# Side-chain swaps in a minibinder for a COQ10 START domain protein

The target is the coenzyme Q-binding protein COQ10 START domain-containing protein of a Planctomycetota bacterium, or possibly one domain of it: MYRASREFVEDQVPPEVLLDVVYDVAAYPQFVRGVRRVEVLEDDGQRVLARFTAGVAGLEFQYTLECERDERAVRWRRVAGDFRAAEGRLVHLGGQRFLYENAMDPGFAVPGFAVRFVLERSLPRLIREFRERARERVAQPGAPPGR

The starting design is a 94-residue minibinder: DDDDDEKEDEIIDLFMANLIAMKDAYKQLDNKDEDEADLIIDMMEDIKDVYDEYIDKFKDNDDDDEIIDILEEMSKELKSIFKDFKRKFKRRRR

The target site has a hydrophobic center formed by strand residues V56, L59 and F61, loop residues F83 and F108 to P111, and helix residues F113, A114, F117 and V118. Target R33, R121 and R125 meet the acidic early part of binder helix 1, while target D82 meets lysines farther along it.

All structures and binding outcomes described here are computed, not measured. Each variant is compared with the parent sequence, the best design up to that point, and swaps always refer to the binder.

## The charged borders and the target loop at P111

Variant D9E+K23E alters both charged borders. Binder D9 lies against target R33 and forms a salt bridge with R125. Binder K23 pairs with target D82, rests on F83 and F108, and hydrogen-bonds to the E60 backbone. The calculation disfavors the variant. No reliable bound arrangement emerges, so its contacts are unknown. A carboxylate beside target D82 is plausibly repulsive, although the two swaps cannot be separated.

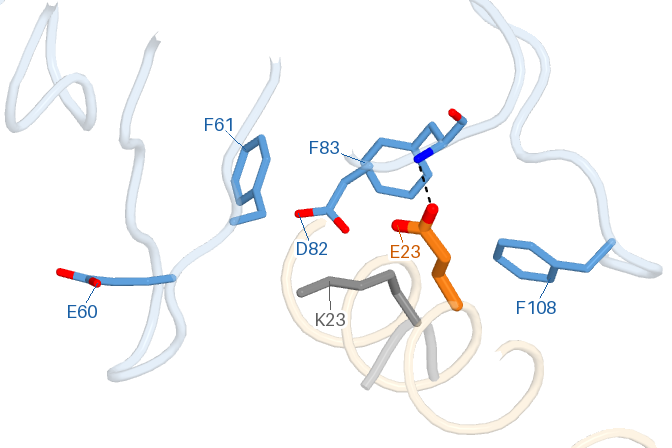
Binder swap K23E is shown with target E60, F61, D82, F83 and F108, with the old side chain gray, the new one orange and target residues blue. Each close-up shows one of several predicted models, with close polar atoms joined by dashes; the text goes by what most predictions agree on, which may be fewer bonds.

In E73K+E77Y, two helix 3 glutamates that make no lasting contact with the target are replaced. The result is a far better predicted binder and becomes the parent sequence. Binder K73 lies against target F113, while binder Y77 covers target V110 and P111 and hydrogen-bonds to the A109 backbone. Binder E66 and I70 also reach target R121 and F117, respectively. Recruiting helix 3 as an additional binding surface probably accounts for the gain.

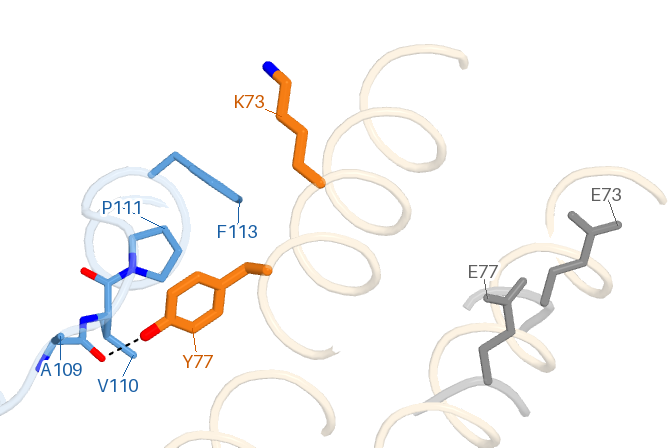
E77Y and E73K appear with target A109, V110, P111 and F113, with the old binder superimposed on the new pose.

## The binding face of helix 1

I11M+Y26D changes binder I11, which touches target F117, and binder Y26, which rests on target F108. This variant is a poorer predicted binder and is dropped. Both new residues keep those partners. Aspartate is probably an inferior neighbor for a phenyl ring, being small and costly to desolvate, though the methionine may also contribute.

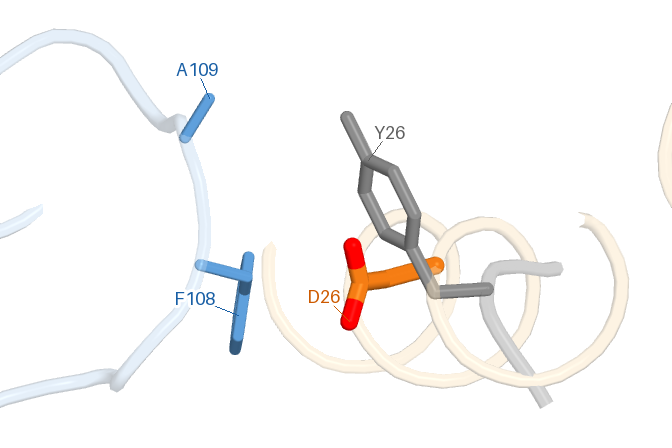
Y26D is shown beside target F108 and A109.

Binder D13 forms salt bridges with target R33 and R125, and binder K73 contacts target F113; D13F+K73N replaces both. The calculation strongly disfavors the pair and cannot place the binder with confidence. Phenylalanine cannot form the salt bridges, and asparagine lacks the long aliphatic stem of lysine, so either swap could be responsible.

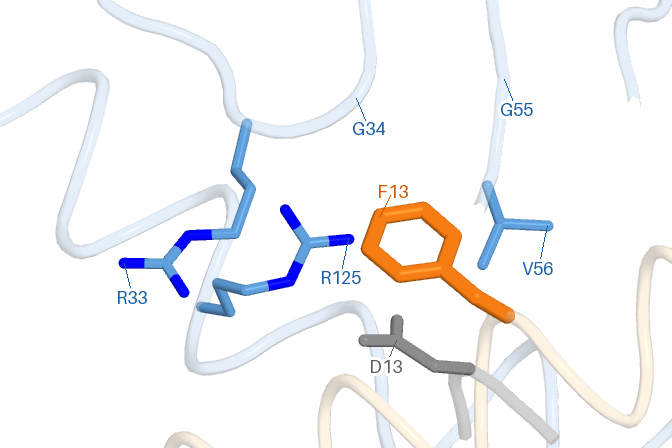
D13F is shown among target R33, G34, G55, V56 and R125.

Variant I20V+K27Y acts on binder I20, seated against target L59, E60 and F61, and on binder K27, which pairs with target D82. Predicted binding is far poorer, and the parent sequence stands. With no dependable model of the complex, reduced hydrophobic bulk and the missing positive charge remain only candidate explanations.

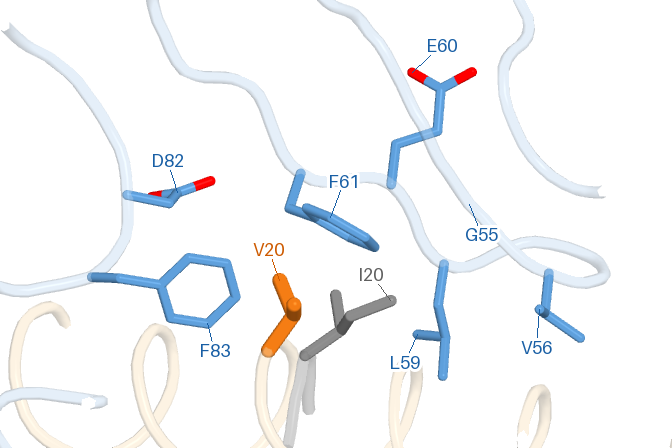
I20V appears with target residues including V56, L59, E60 and F61.

I11V+I20T shortens two binder isoleucines, the first touching target F117 and the second target L59 to F61. The variant is disfavored by the calculation. Binder V11 still meets target F117, but binder T20 retains only target F61. Together with the preceding variant, this suggests that position 20 needs enough nonpolar bulk to span the strand.

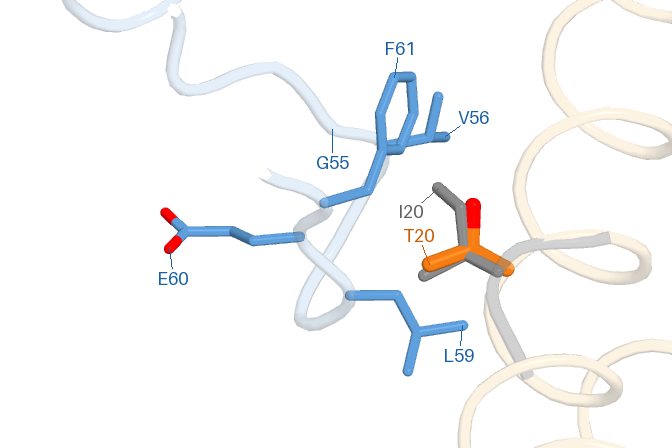
I20T is drawn with target G55, V56, L59, E60 and F61.

The single swap L19I moves a side-chain branch at a position that contacts target F108 and V110. It yields a better predicted binder and is carried forward. Binder I19 only grazes target F83, F108, V110, A114 and V118, while binder A21 gains target L59 and binder K23 gains target F83. The isoleucine's own contacts do not explain the improvement; it may let the helix settle differently.

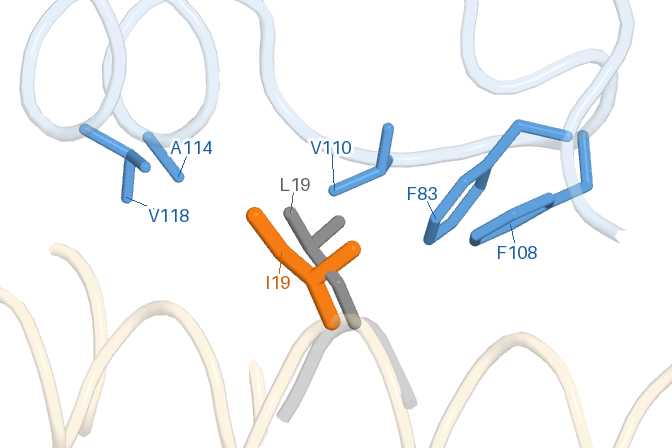
L19I is shown amid target F83, F108, V110, A114 and V118.

## The target loops and strand edge

M22I+M74V replaces binder M22, which lies on target F108 and V110, and binder M74, which lies on target F113 and A114. The calculation disfavors this combination. Binder I22 keeps only target F108, and binder V74 only target F113, while binder A17 and A21 lose their strand contacts. The rigid, β-branched side chains may fit these spaces less readily than methionine.

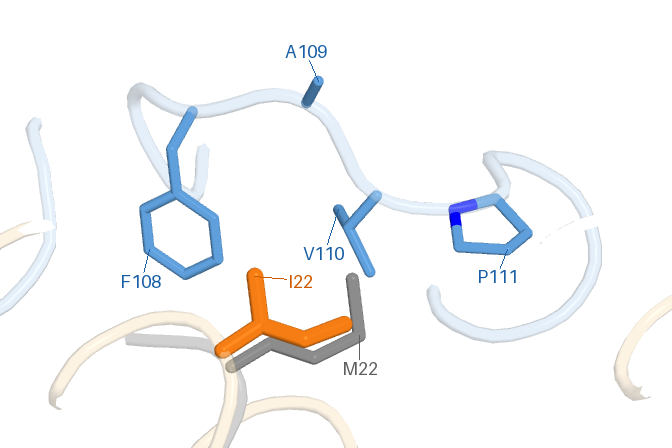
M22I appears beside target F108, A109, V110 and P111.

In M22Q+E66P+K73L, the original residues contact target F108 and V110, pair with target R121, and touch target F113, respectively. The variant is a poorer predicted binder. Binder Q22 retains target F108 and binder L73 retains target F113, but the proline has no stable partner. The lost salt bridge or the tendency of proline to disturb a helix could explain the decline, though no swap is isolated.

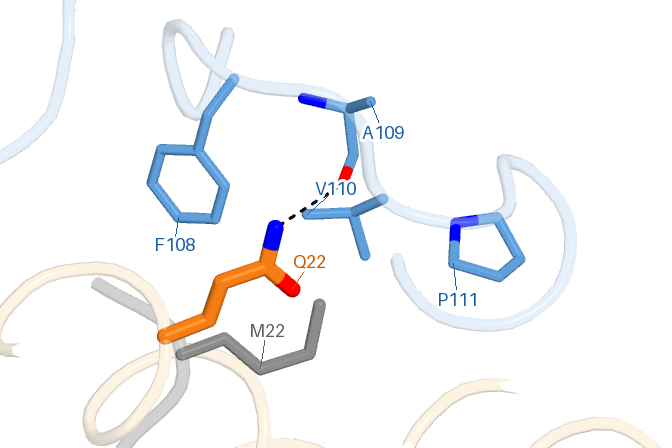
M22Q is shown along the target loop from F108 to P111.

D5I+D9T+K23Y changes binder D5, which has no persistent contact, D9, which pairs with target R125, and binder K23, which pairs with target D82 amid F61, F83 and F108. Predicted binding is essentially unchanged, and the swaps are not retained. Binder I5 reaches target P124, R125 and R128, and binder T9 touches target R33 and hydrogen-bonds to R125. Binder Y23 hydrogen-bonds to target D82 and the F83 backbone. New packing and hydrogen bonds apparently offset the lost salt bridges.

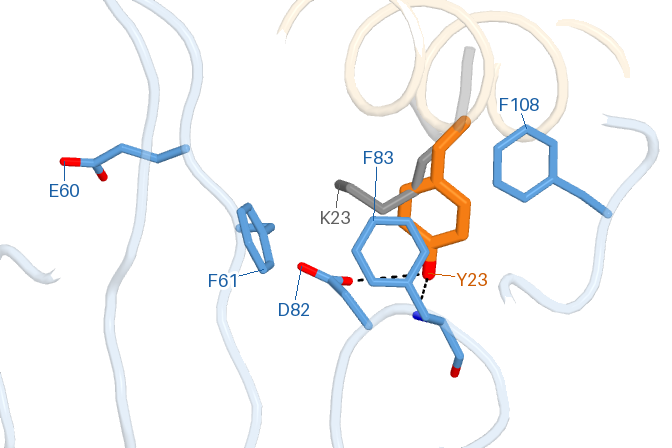
K23Y is drawn with target E60, F61, D82, F83 and F108.

Variant D9Q+A17M+Y77W involves the salt bridge to target R125, a contact with target V56 and a contact with target P111, in that order. It is favored by the calculation and becomes the parent sequence. Binder Q9 hydrogen-bonds to target R125 and leans on R33, binder M17 spans target V56 and L59, and binder W77 covers target V110 and P111. Broader hydrophobic coverage with a preserved polar link is a likely reason, with credit belonging to the set.

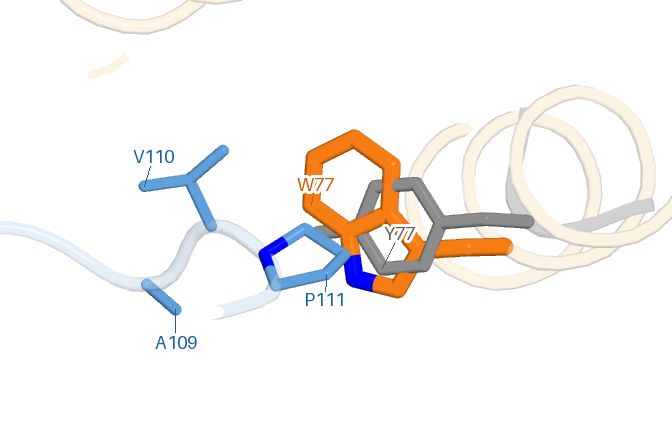
Y77W appears next to target A109, V110 and P111.

## The target helix and its surroundings

Binder I11 touches target F117, and binder I12 fits against target F117, R121 and S122. Swapping them in I11Y+I12L gives a poorer predicted binder. The tyrosine makes only glancing contact with target F117, the leucine trades target S122 for V118, and binder F15 loses target A114. Isoleucine may match the contours of this helix more closely.

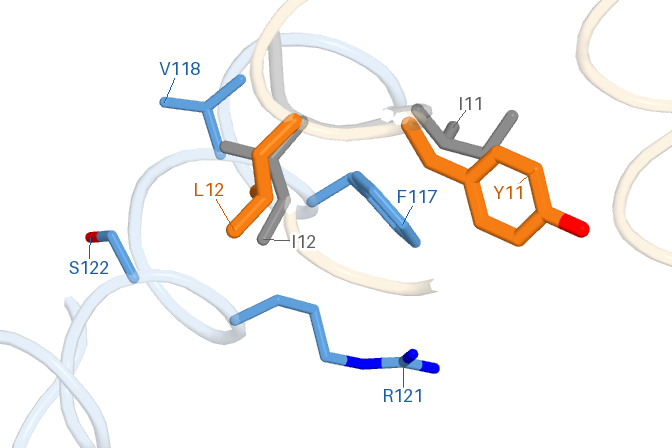
I12L and I11Y are shown with target F117, V118, R121 and S122.

D13G+M17L alters binder D13, which pairs with target R33 and touches V56, and binder M17, which spans target V56 and L59. The variant is heavily disfavored by the calculation. Glycine scarcely reaches target V56, and leucine keeps only target L59. As with D13F, removal of the carboxylate is a plausible cause, and glycine may also loosen helix 1.

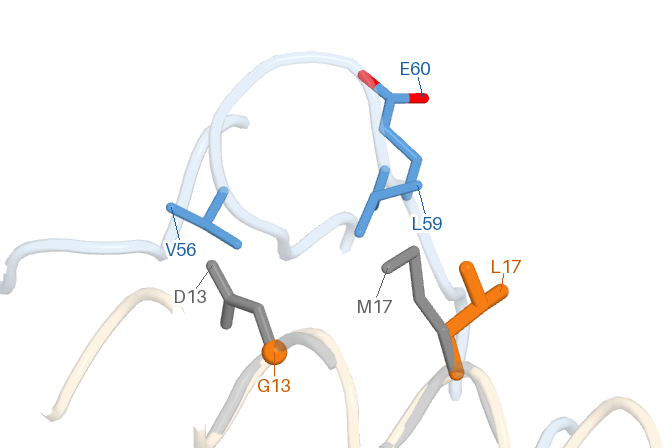
M17L and D13G appear with target V56, L59 and E60, with the old binder overlaid on the new pose.

In E8L+Y26K, the outgoing glutamate lies against target F117 and forms a salt bridge with R121, and the outgoing tyrosine rests on target F108. The calculation disfavors the variant. Binder L8 keeps both neighbors without the charge pairing, and binder K26 still touches target F108. Proximity alone probably does not replace a complementary charge or an aromatic face.

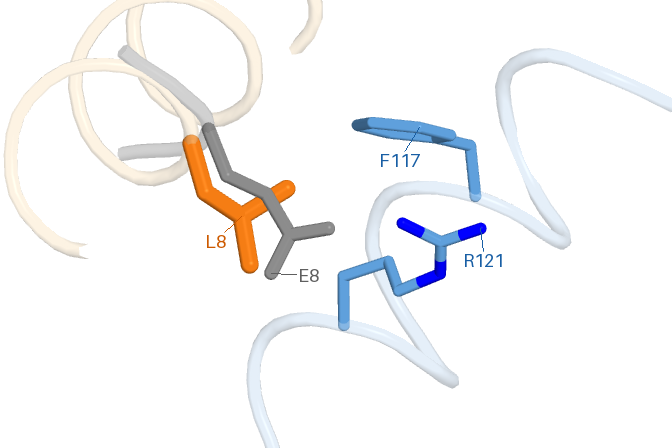
E8L is drawn beside target F117 and R121.

M74Y changes only the helix 3 methionine that meets target P111, F113 and A114. It is a poorer predicted binder. Tyrosine touches the same residues, and the sole contact lost is between binder I20 and target E60, so the contacts offer little explanation. The rigid ring may be harder to accommodate than a flexible chain.

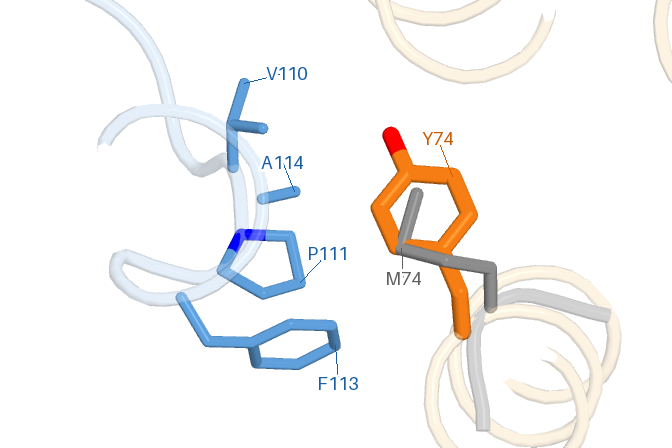
M74Y is shown with target V110, P111, F113 and A114.

Variant E8R+I12W+Y26M replaces the glutamate paired with target R121, the isoleucine against target F117, R121 and S122, and the tyrosine on target F108. Predicted binding is much poorer. Binder R8 puts a positive charge near target R121, and binder M26 hardly meets target F108. Binder W12 extends to target R125 and hydrogen-bonds to the V118 backbone. Any benefit from this seems outweighed by repulsion, crowding or reduced loop coverage.

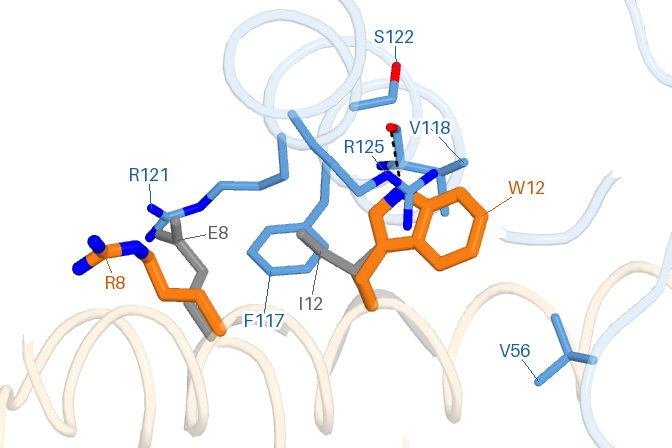
I12W and E8R appear with target V56, F117, V118, R121, S122 and R125.

M22A+I70L changes binder M22, which now touches only target F108, and binder I70, which touches target F113. The calculation favors the pair, and both swaps enter the parent sequence. Each new residue keeps its partner, while binder I12 gains target V118 and binder F15 gains target F113 and V118. Although binder M16 and I19 give up some contacts, the swaps may let helix 1 sit more snugly against the target helix.

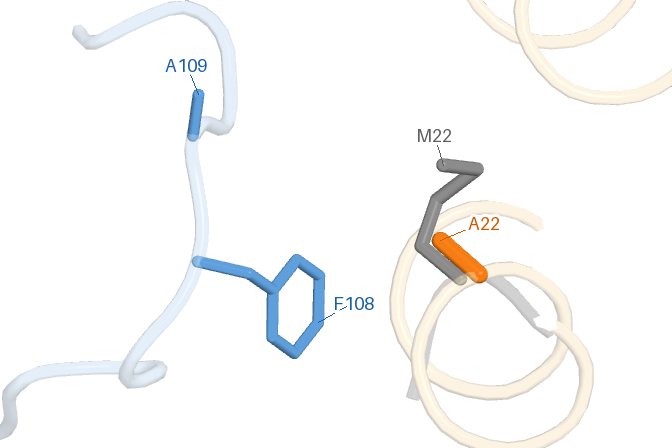
M22A is shown next to target F108 and A109.

Y26K+M74L replaces the tyrosine on target F108 and the methionine against target P111, F113 and A114. This is a far poorer predicted binder, and neither swap is kept. Binder K26 stays on target F108, but binder L74 misses target P111. Binder A22 also loses target F108, and binder I12 and F15 lose target V118, suggesting that the fit is disturbed well beyond the swapped positions.

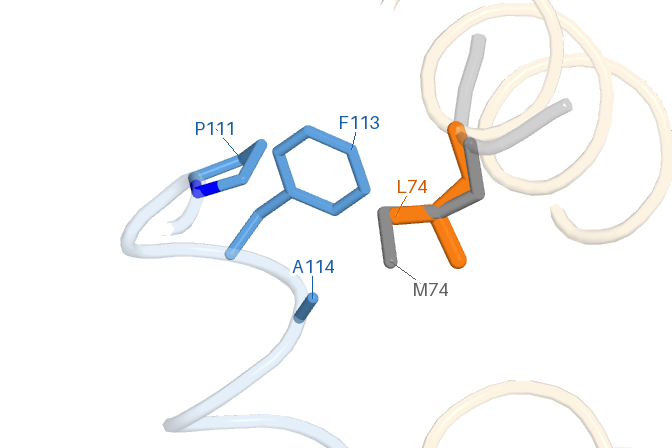
M74L is drawn with target P111, F113 and A114.

## The interface as a whole

The best design carries D9Q+A17M+L19I+M22A+I70L+E73K+E77W relative to the start. It is a far better predicted binder than the starting design, with a confidently modelled interface.

Its sequence is: DDDDDEKEQEIIDLFMMNIIAAKDAYKQLDNKDEDEADLIIDMMEDIKDVYDEYIDKFKDNDDDDEIIDLLEKMSKWLKSIFKDFKRKFKRRRR

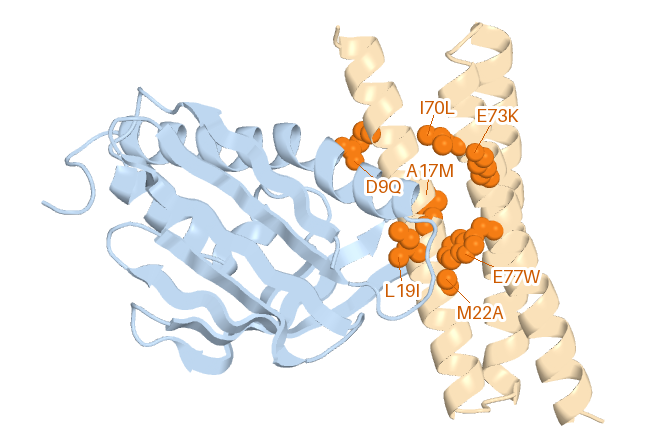
The whole final complex is shown with the target pale blue, the binder pale orange and side chains that differ from the start as orange spheres.

The predictions favor a hydrophobic stripe along binder helix 1. Binder I11, I12 and F15 face the target helix, binder M16, M17 and I20 cover the strands, and binder I19, a small A22 and an aromatic Y26 meet the loops. They also favor an engaged helix 3, with binder L70 and K73 on target F113, a flexible methionine at 74, and a large aromatic at 77 over target V110 and P111.

At the borders, the favored designs keep acidic binder residues 8 and 13 opposite target R121 and R33, and lysines 23 and 27 near target D82. A neutral hydrogen-bonding side chain can serve at binder position 9.

The predictions argue against placing like charges near target R121 or D82. On the binder, they disfavor variants that shrink I20, remove the D13 carboxylate or the Y26 ring, or replace I11, I12 or M74. Only L19I and M74Y are examined alone, so the other preferences are inferred from combined swaps and modelled contacts.